# Reading a nanobody interface with a CPCC domain, swap by swap

The target is a bacterial cysteine-rich CPCC domain-containing protein: MAVDASLHACPCCGKRTLPERGHYDICDNCDWEDDPSQESSPDRGGGANVVSLEEARKNYAKYGVSDPVDCTR

The starting binder is a nanobody: QLQLVESGGGLVQAGGSLRLSCTASGSTKLMGWFRQGPGKEREFVASINVNTGITWYVDSVKGRFTISRDNAKNTLYLQMNSLKSEDTAVYYCAAISRYYRKGASHWGKGTRVTVSS

The two are predicted to dock like this:
Amino acid sequence: MAVDASLHACPCCGKRTLPERGHYDICDNCDWEDDPSQESSPDRGGGANVVSLEEARKNYAKYGVSDPVDCTR
Amino acid sequence: QLQLVESGGGLVQAGGSLRLSCTASGSTKLMGWFRQGPGKEREFVASINVNTGITWYVDSVKGRFTISRDNAKNTLYLQMNSLKSEDTAVYYCAAISRYYRKGASHWGKGTRVTVSS
Repeated sequence: MAVDASLHACPCCGKRTLPERGHYDICDNCDWEDDPSQESSPDRGGGANVVSLEEARKNYAKYGVSDPVDCTR
Repeated sequence: QLQLVESGGGLVQAGGSLRLSCTASGSTKLMGWFRQGPGKEREFVASINVNTGITWYVDSVKGRFTISRDNAKNTLYLQMNSLKSEDTAVYYCAAISRYYRKGASHWGKGTRVTVSS
């Protein structure tokens, strides 16, 4: 009861930021776009996100954002 | 529409210090600083989650640069100490959110930092 059960965990950062899973919503905490194909194939880049989910998780730990290079484009 | 205005750049001798400021008309949870040196692509420098206060830095600036934010003033800072010639760049404040990047400018105009030997 104490948590907002209507929000879902982001696959990249784990924070409850997504209104639905697999609907390409953008995580407010780490900027990951929730592409279900990249969640199903975590080593695959080139979906909604240039980087794979695996890379995004490493970037989040290191930079606080799923793809710090994307901000330059 | 979000507006970002950087200030505080200038010419400084190596070993010196400079503080950059960025005022914003709105906010996102992730804010940061990027820089573009001569002949280089724009690169990440530092970011802060404005709700948690957690910060991140590129390795080359760790221990020398400090990002901070005054949430009441909606102002982002970058304190740069022990400056080196390789820190010479145009520094940009950014809202790190793909929602703002879709068809709207979410970068400031930049502020130039020149570090002389």

The site is mostly loop. It includes an acidic stretch around target Asp28, Asp31 and Glu33, a helical segment from Tyr60 to Tyr63, and a following loop with nonpolar Val65, Pro68 and Cys71. Numbering runs sequentially along each chain and follows no antibody scheme, and the nanobody's three variable loops are called CDR1 to CDR3.

Every structure and outcome here is computed, and none comes from a binding experiment. Each design is built on the best so far, the incumbent, and compared with it.

## Isoleucine 54 to aspartate, serine 97 to glycine

The starting nanobody has no reliable placement on the target, so its contacts are unknown. What comes of changing isoleucine 54 to aspartate in CDR2 and serine 97 to glycine in CDR3?

Predicted binding is greatly improved, and this design becomes the incumbent. Asp54 grazes target Lys15 and Tyr60, while Gly97 grazes target Asp31 and Val65. The aspartate may complement the lysine's charge, and glycine may let CDR3 bend more freely, but neither swap can be credited alone.

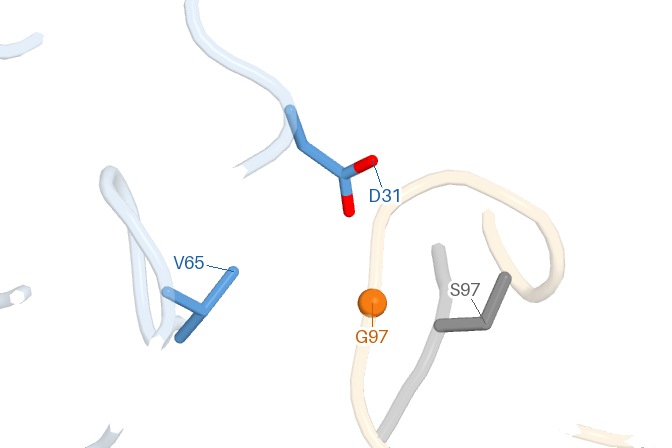
Serine 97 to glycine near target Asp31 and Val65, with the old side chain gray, the new residue orange and target residues blue. Only one of the repeated predictions is pictured each time, with dashes for its possible hydrogen bonds; the text goes by what most predictions agree on, which may be fewer bonds.

## Lysine 102 to arginine

Binder Lys102, in CDR3, has no lasting contact with the target. Does lysine 102 to arginine make a difference?

Predicted binding is unchanged, and the incumbent stays. Arginine finds no steady partner either, so the swap probably just trades one exposed positive charge for another.

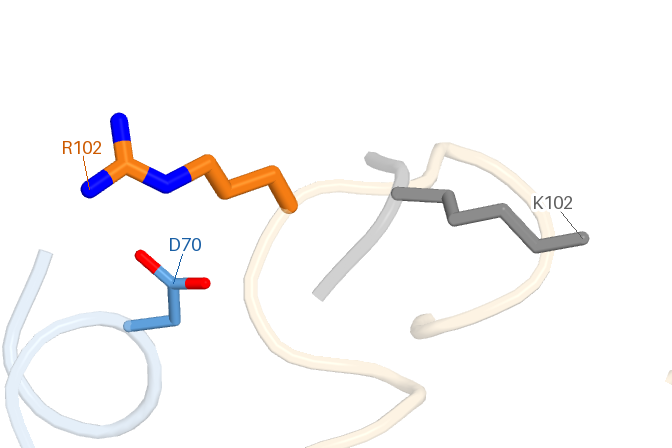
Lysine 102 to arginine, shown with target Asp70.

## Isoleucine 96 to valine, arginine 98 to glutamate

In CDR3, Ile96 rests against target Val65 and Cys71. Binder Arg98 lies against target Ile26 and Asp31, hydrogen-bonds to Asp31 and Asn49, and forms a salt bridge with Glu33. What follows from isoleucine 96 to valine with arginine 98 to glutamate?

The pair is expected to hurt and is dropped. Val96 reaches only target Cys71, and Glu98 holds no steady contact. Repulsion from the acidic stretch is a plausible cause, though the lost nonpolar contact may contribute.

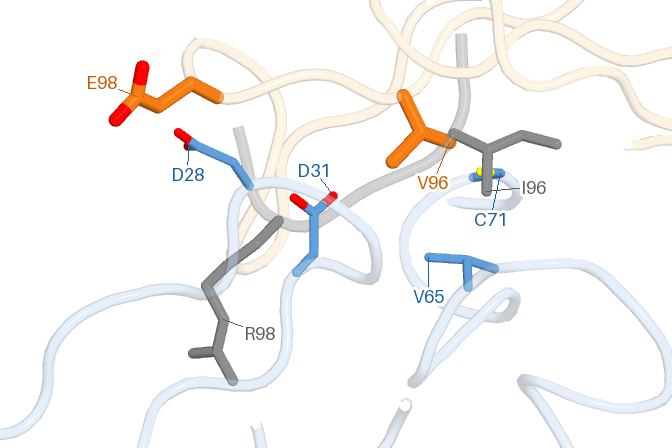
Isoleucine 96 to valine and arginine 98 to glutamate, with target Asp28, Asp31, Val65 and Cys71.

## Leucine 30 to histidine, serine 47 to glutamate

Leu30 in CDR1 leans on target Gly64 and Val65, and Ser47, at the start of CDR2, hydrogen-bonds to the backbone of target Tyr63. How does the complex take leucine 30 to histidine with serine 47 to glutamate?

This is a far poorer predicted binder, with no dependable placement, and the incumbent stands. Glutamate is longer than serine and cannot donate a side-chain hydrogen bond, which may be the trouble, but the histidine could share the blame.

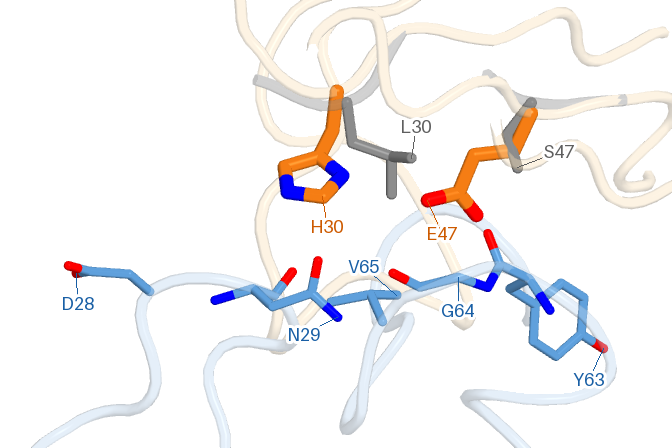
Leucine 30 to histidine and serine 47 to glutamate, with target Asn29, Tyr63, Gly64 and Val65.

## Arginine 98 to lysine

Binder Arg98 engages target Ile26, Asp31, Glu33 and Asn49. What does arginine 98 to lysine do, keeping the charge on a smaller group?

It leaves predicted binding about the same and is not kept. Lys98 contacts only target Asp31, still hydrogen-bonding to its backbone, while binder Tyr99 now meets target Ile26. The neighboring tyrosine may make up for part of what is lost.

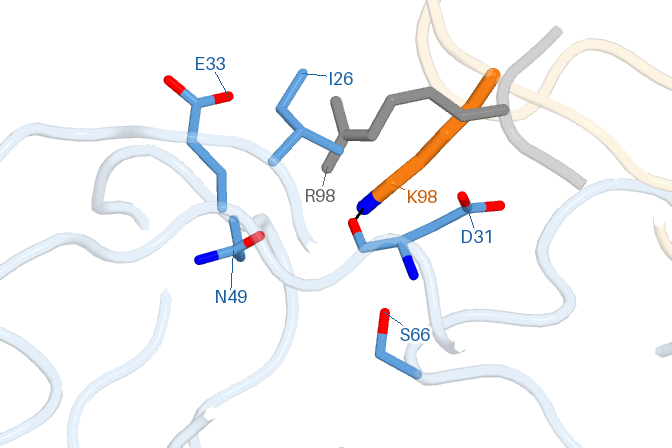
Arginine 98 to lysine, with target Ile26, Asp31, Glu33 and Asn49.

## Tryptophan 56 to tyrosine

Trp56, at the far end of CDR2, covers target Tyr60, Lys62, Tyr63 and Gly64 and hydrogen-bonds to the Tyr60 backbone. How does tryptophan 56 to tyrosine fare?

The swap is predicted to destabilize the complex, so tryptophan stays. Tyrosine keeps the other partners but loses both the packing and the hydrogen bond with target Tyr60. The broad indole ring and its NH seem better matched to this end of the helix.

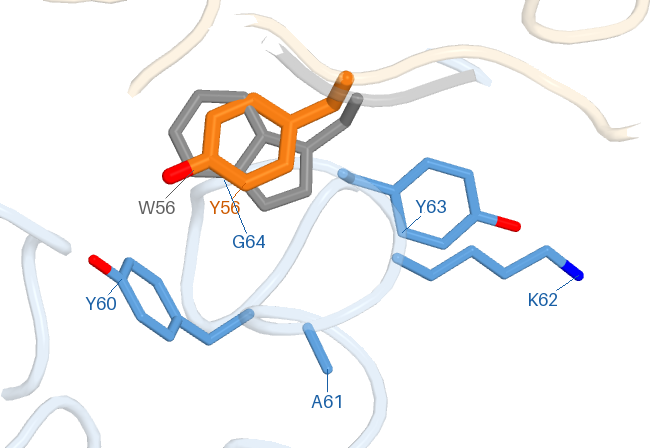
Tryptophan 56 to tyrosine beside target Tyr60 through Gly64.

## Leucine 30 to asparagine, histidine 106 to arginine

Binder Leu30 touches target Gly64 and Val65, whereas His106, late in CDR3, has no regular partner. What about leucine 30 to asparagine with histidine 106 to arginine?

Together they are expected to be neutral, and neither is carried forward. Asn30 retains only target Val65, and Arg106 reaches target Cys71. A loss and a gain may cancel, or both swaps may matter little.

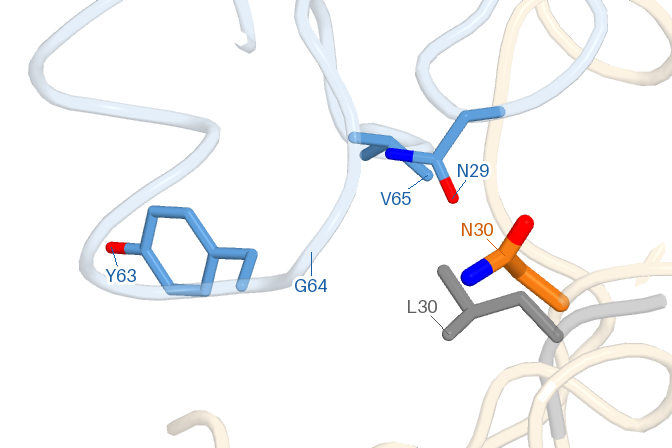
Leucine 30 to asparagine, with target Asn29, Tyr63, Gly64 and Val65.

## Arginine 98 to methionine

Among its contacts, binder Arg98 pairs with target Glu33 and hydrogen-bonds to Asp31 and Asn49. What happens when arginine 98 to methionine makes this side chain uncharged?

Predicted binding is essentially unchanged, and the incumbent remains. Methionine simply rests against target Asp31. Arginine's polar contacts apparently bring little net benefit, perhaps because making them means giving up interactions with water.

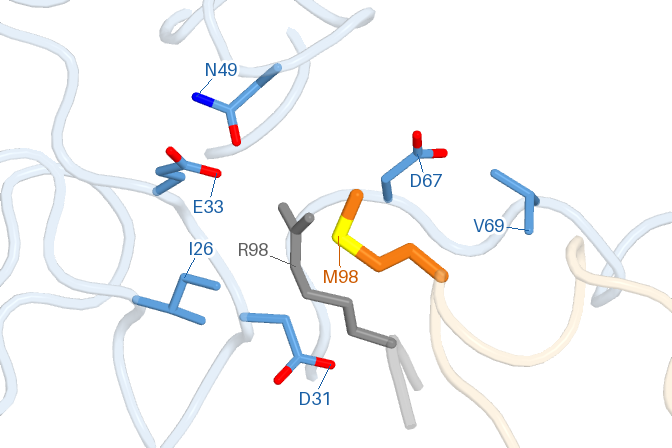
Arginine 98 to methionine, with target Ile26, Asp31, Glu33 and Asn49.

## Lysine 29 to serine

Lys29 in CDR1 forms a salt bridge with target Asp31 and lies along Asp28, hydrogen-bonding to its backbone. Where does lysine 29 to serine leave the design?

It is an equally good predicted binder and does not displace the incumbent. Serine only brushes target Asp28. The contacts do not explain this tolerance, although salt bridges near solvent are often worth little.

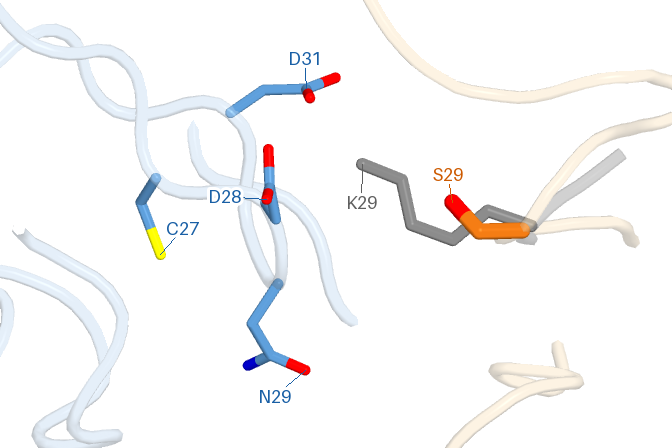
Lysine 29 to serine, with target Cys27, Asp28, Asn29 and Asp31.

## Leucine 30 to valine

Binder Leu30 sits against target Gly64 and Val65. What is the effect of leucine 30 to valine, a shorter nonpolar residue?

The swap is expected to help, and it joins the incumbent. Val30 touches only target Val65, and binder Arg98 loses a hydrogen bond to the backbone of target Asp31. These contacts do not account for the gain; valine's branching close to the backbone may favor a suitable CDR1 shape.

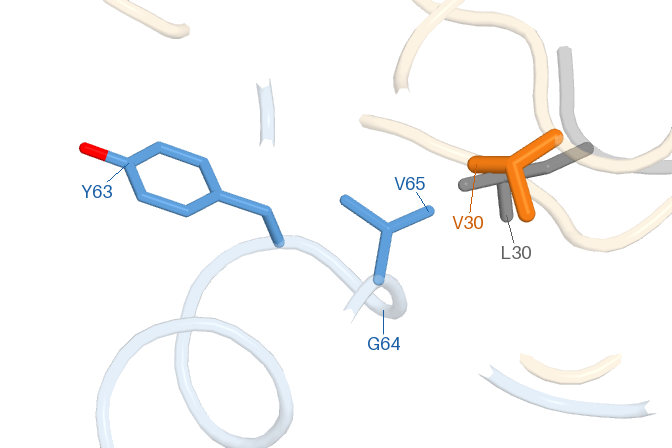
Leucine 30 to valine beside target Tyr63, Gly64 and Val65.

## Alanine 104 to phenylalanine

Ala104 in CDR3 makes no consistent target contact. How does the interface respond to alanine 104 to phenylalanine?

The swap is predicted to stabilize the complex, giving a new incumbent. Phe104 lies against target Pro68 and Cys71, and its backbone hydrogen-bonds to that of Pro68. The nanobody also shifts: its Arg42 bonds to the backbone of target Cys71, and its Arg101 pairs with target Glu33. Binder Lys29, Val30 and Ile96 give up packing with target Asp28, Val65 and Cys71, respectively. Covering nonpolar surface with the ring probably helps, as may the new seating.

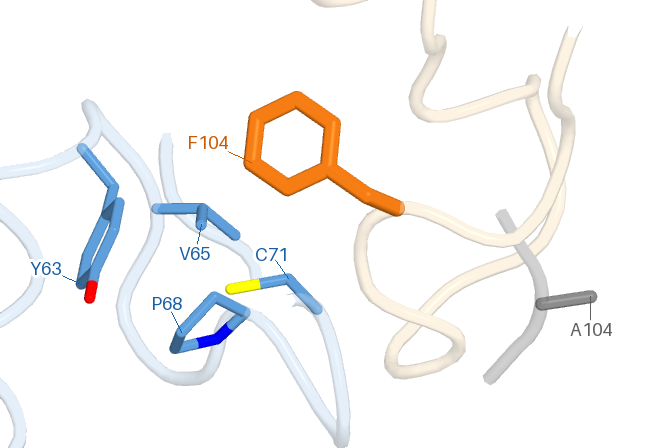
Alanine 104 to phenylalanine, with target Tyr63, Val65, Pro68 and Cys71.

## Arginine 98 to proline, lysine 102 to arginine

In the shifted complex, binder Arg98 has no steady partner and Lys102 just brushes target Val69. What results from arginine 98 to proline with lysine 102 to arginine?

Predicted binding is reduced, and both swaps are dropped. Pro98 makes no lasting contact. Arg102 hydrogen-bonds to target Asn49 and pairs with Glu33, but binder Arg101 loses its own bridge to that glutamate. The salt bridge thus merely changes hands, while proline may strain the loop.

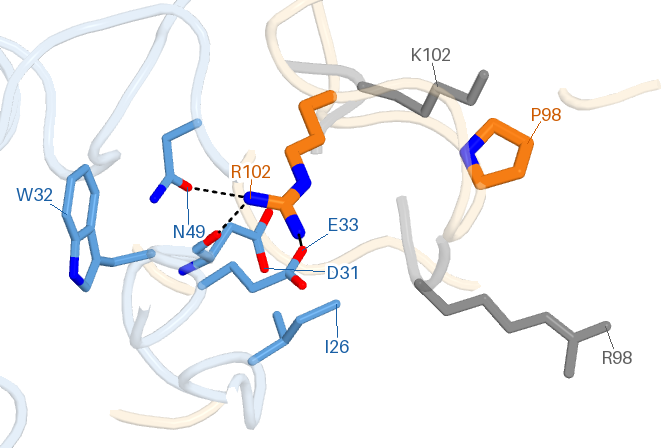
Arginine 98 to proline and lysine 102 to arginine, with target Asp31, Glu33 and Asn49.

## Threonine 52 to asparagine

Thr52 in CDR2 makes glancing contact with target Asn29. Does threonine 52 to asparagine alter the picture?

No change in binding is predicted, so threonine stays. Asn52 does hydrogen-bond to target Asn29, but the new bond may only replace those both amides could make with water.

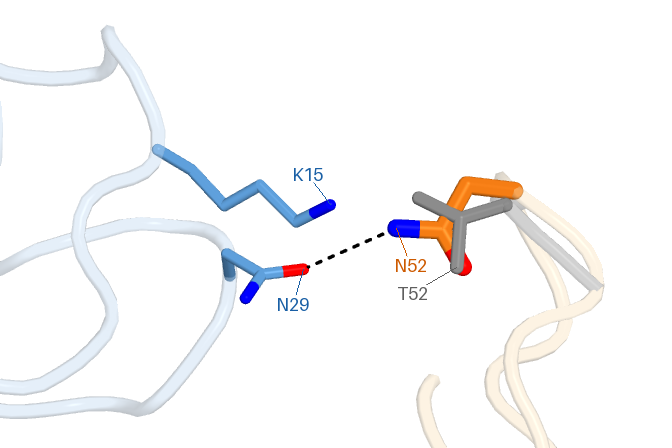
Threonine 52 to asparagine, with target Lys15 and Asn29.

## Glycine 103 to methionine

Gly103 in CDR3 skims target Asp67, Pro68 and Val69. What does glycine 103 to methionine bring?

It is expected to hurt badly and is rejected. The nanobody can no longer be placed reliably. There is probably little room for a side chain so near the target loop, or CDR3 may need a backbone turn that glycine makes most easily.

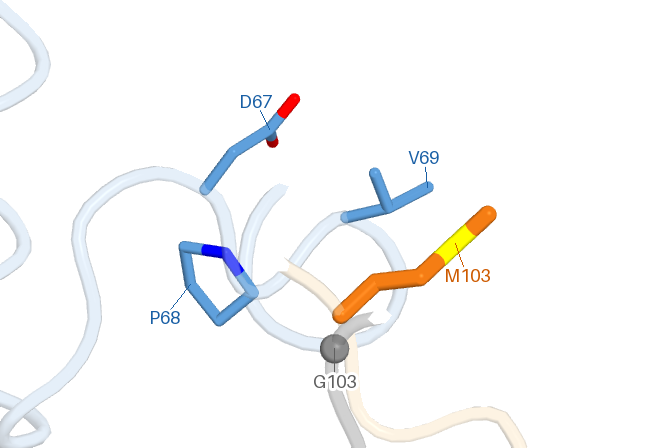
Glycine 103 to methionine beside target Asp67, Pro68 and Val69.

## Serine 47 to tyrosine

Binder Ser47 still hydrogen-bonds to the backbone of target Tyr63. How does serine 47 to tyrosine, another residue with a hydroxyl, compare?

Predicted binding is sharply reduced, with no trustworthy arrangement of the complex, and serine stays. Tyrosine carries its hydroxyl at the end of a bulky ring, which likely cannot fit where serine does.

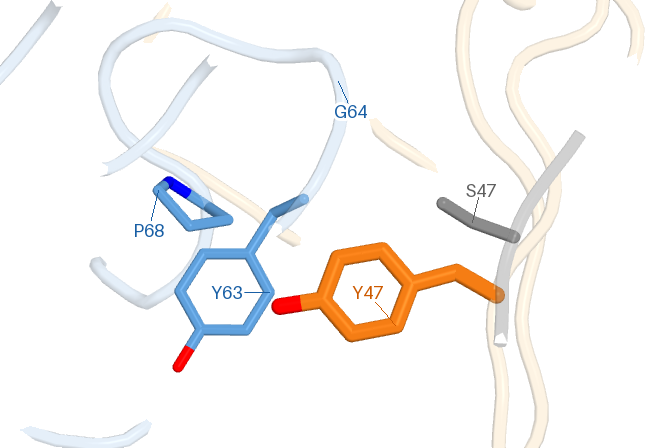
Serine 47 to tyrosine, with target Tyr63, Gly64 and Pro68.

## Serine 47 to methionine, asparagine 49 to threonine

Near the bond from binder Ser47 to target Tyr63, Asn49 in CDR2 hydrogen-bonds to target Asn29. What of serine 47 to methionine with asparagine 49 to threonine?

The pair is predicted to destabilize the complex severely and is discarded. With no credible placement, new contacts cannot be read. Threonine may contribute, but glutamate, tyrosine and methionine at position 47 all accompany large losses, suggesting a tight space.

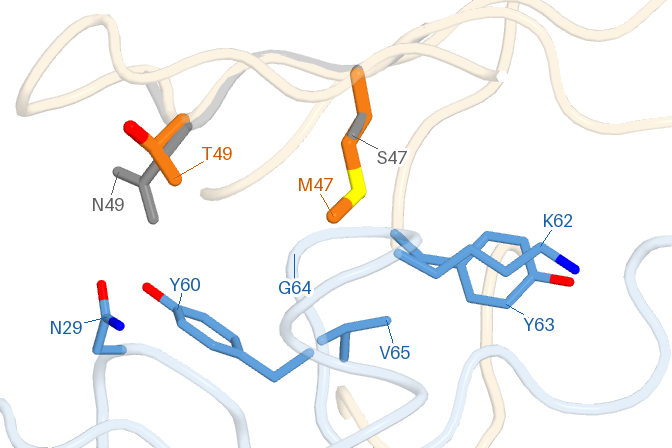
Serine 47 to methionine and asparagine 49 to threonine, with target Asn29, Tyr60, Tyr63 and Gly64.

## Lysine 102 to leucine

Binder Lys102 lies just within reach of nonpolar target Val69. What does lysine 102 to leucine offer?

Predicted binding holds level, and the incumbent is retained. Leucine's contact with that valine is just as faint, suggesting that neither positive charge nor nonpolar character counts for much here.

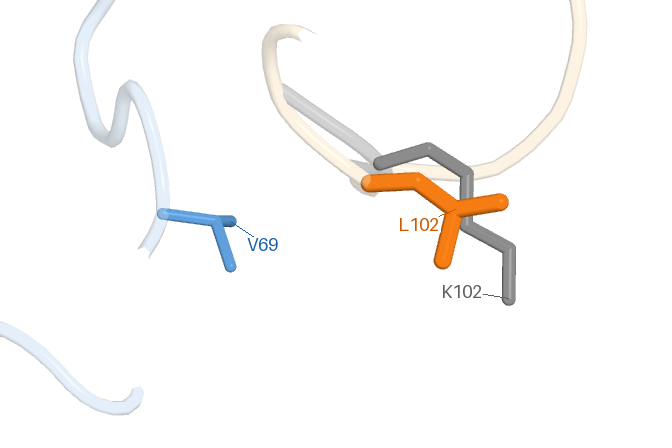
Lysine 102 to leucine beside target Val69.

## Tyrosine 100 to phenylalanine, glycine 103 to glutamate

Tyr100 in CDR3 rests on target Ile26 and hydrogen-bonds to Asp28, while binder Gly103 skirts target Asp67 through Val69. How do tyrosine 100 to phenylalanine and glycine 103 to glutamate fare together?

They give a much poorer predicted binder, with no settled placement, and are not kept. Phenylalanine lacks the hydrogen-bonding hydroxyl, and glutamate brings bulk and negative charge near target Asp67. The earlier methionine swap suggests that losing Gly103 could be enough, though this design cannot separate the effects.

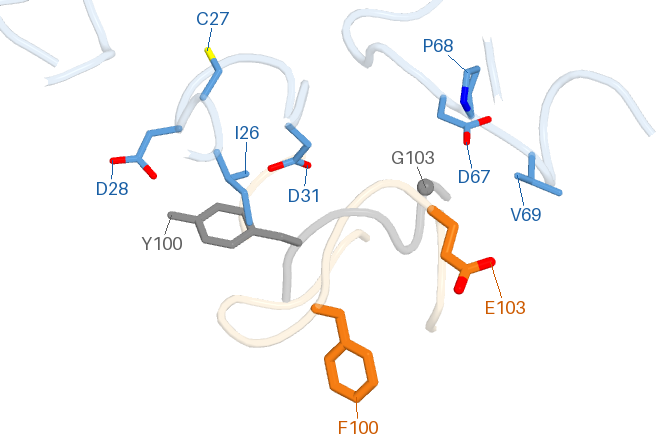
Tyrosine 100 to phenylalanine and glycine 103 to glutamate, with target Ile26, Asp28 and Asp67 through Val69.

## Isoleucine 96 to leucine

Binder Ile96 sits against target Val65. Does isoleucine 96 to leucine, which moves the side chain's branch point, matter?

The swap is expected to hurt, so isoleucine stays. Leu96 still meets target Val65, and binder Lys29, Val30 and Gly103 gain contacts. However, binder Phe34 and Phe104 both leave target Cys71, and binder Arg101 loses its bridge to target Glu33. The altered shape seems to nudge the interface into a less favorable fit.

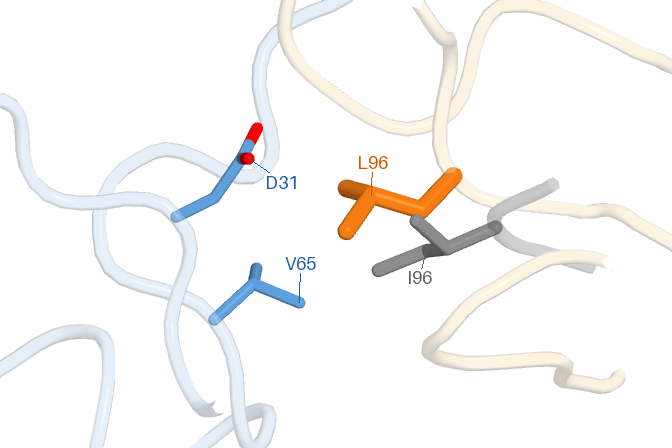
Isoleucine 96 to leucine, with target Asp31 and Val65.

## What this target wants

The best design carries isoleucine 54 to aspartate, serine 97 to glycine, leucine 30 to valine and alanine 104 to phenylalanine. It is a far better predicted binder than the start, with a confidently modelled interface.

Its sequence is: QLQLVESGGGLVQAGGSLRLSCTASGSTKVMGWFRQGPGKEREFVASINVNTGDTWYVDSVKGRFTISRDNAKNTLYLQMNSLKSEDTAVYYCAAIGRYYRKGFSHWGKGTRVTVSS

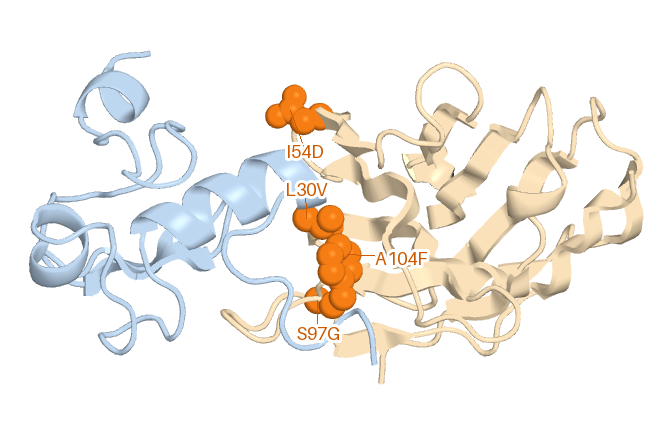
The whole final complex, with the target pale blue, the binder pale orange and side chains that differ from the start as orange spheres.

Along the target's helix and following loop, the predictions favor closely fitted nonpolar residues on the binder: tryptophan at 56 over target Tyr60 through Gly64, isoleucine at 96 against Val65, and phenylalanine at 104 on Pro68 and Cys71. They also prefer valine to leucine at binder position 30. Framework Phe34, Arg42, Phe44 and Trp107 add modelled contacts that no swap tests.

On the polar side, the modelled complex pairs binder Asp54 with target Lys15, and binder Lys29 and Arg101 with target Asp31 and Glu33. Binder Asn49 and Tyr100 hydrogen-bond to target Asn29 and Asp28. Such contacts are not all essential, since the single swaps at binder positions 29, 52, 98 and 102 leave predicted binding unchanged.

The predictions also favor keeping the binder's small residues: Ser47, Gly103 and perhaps Gly97, which is tested only alongside Asp54. They argue most strongly against bulk at 47 or 103, plainly against tyrosine at 56 or leucine at 96, and tentatively, from paired swaps, against glutamate or proline at 98.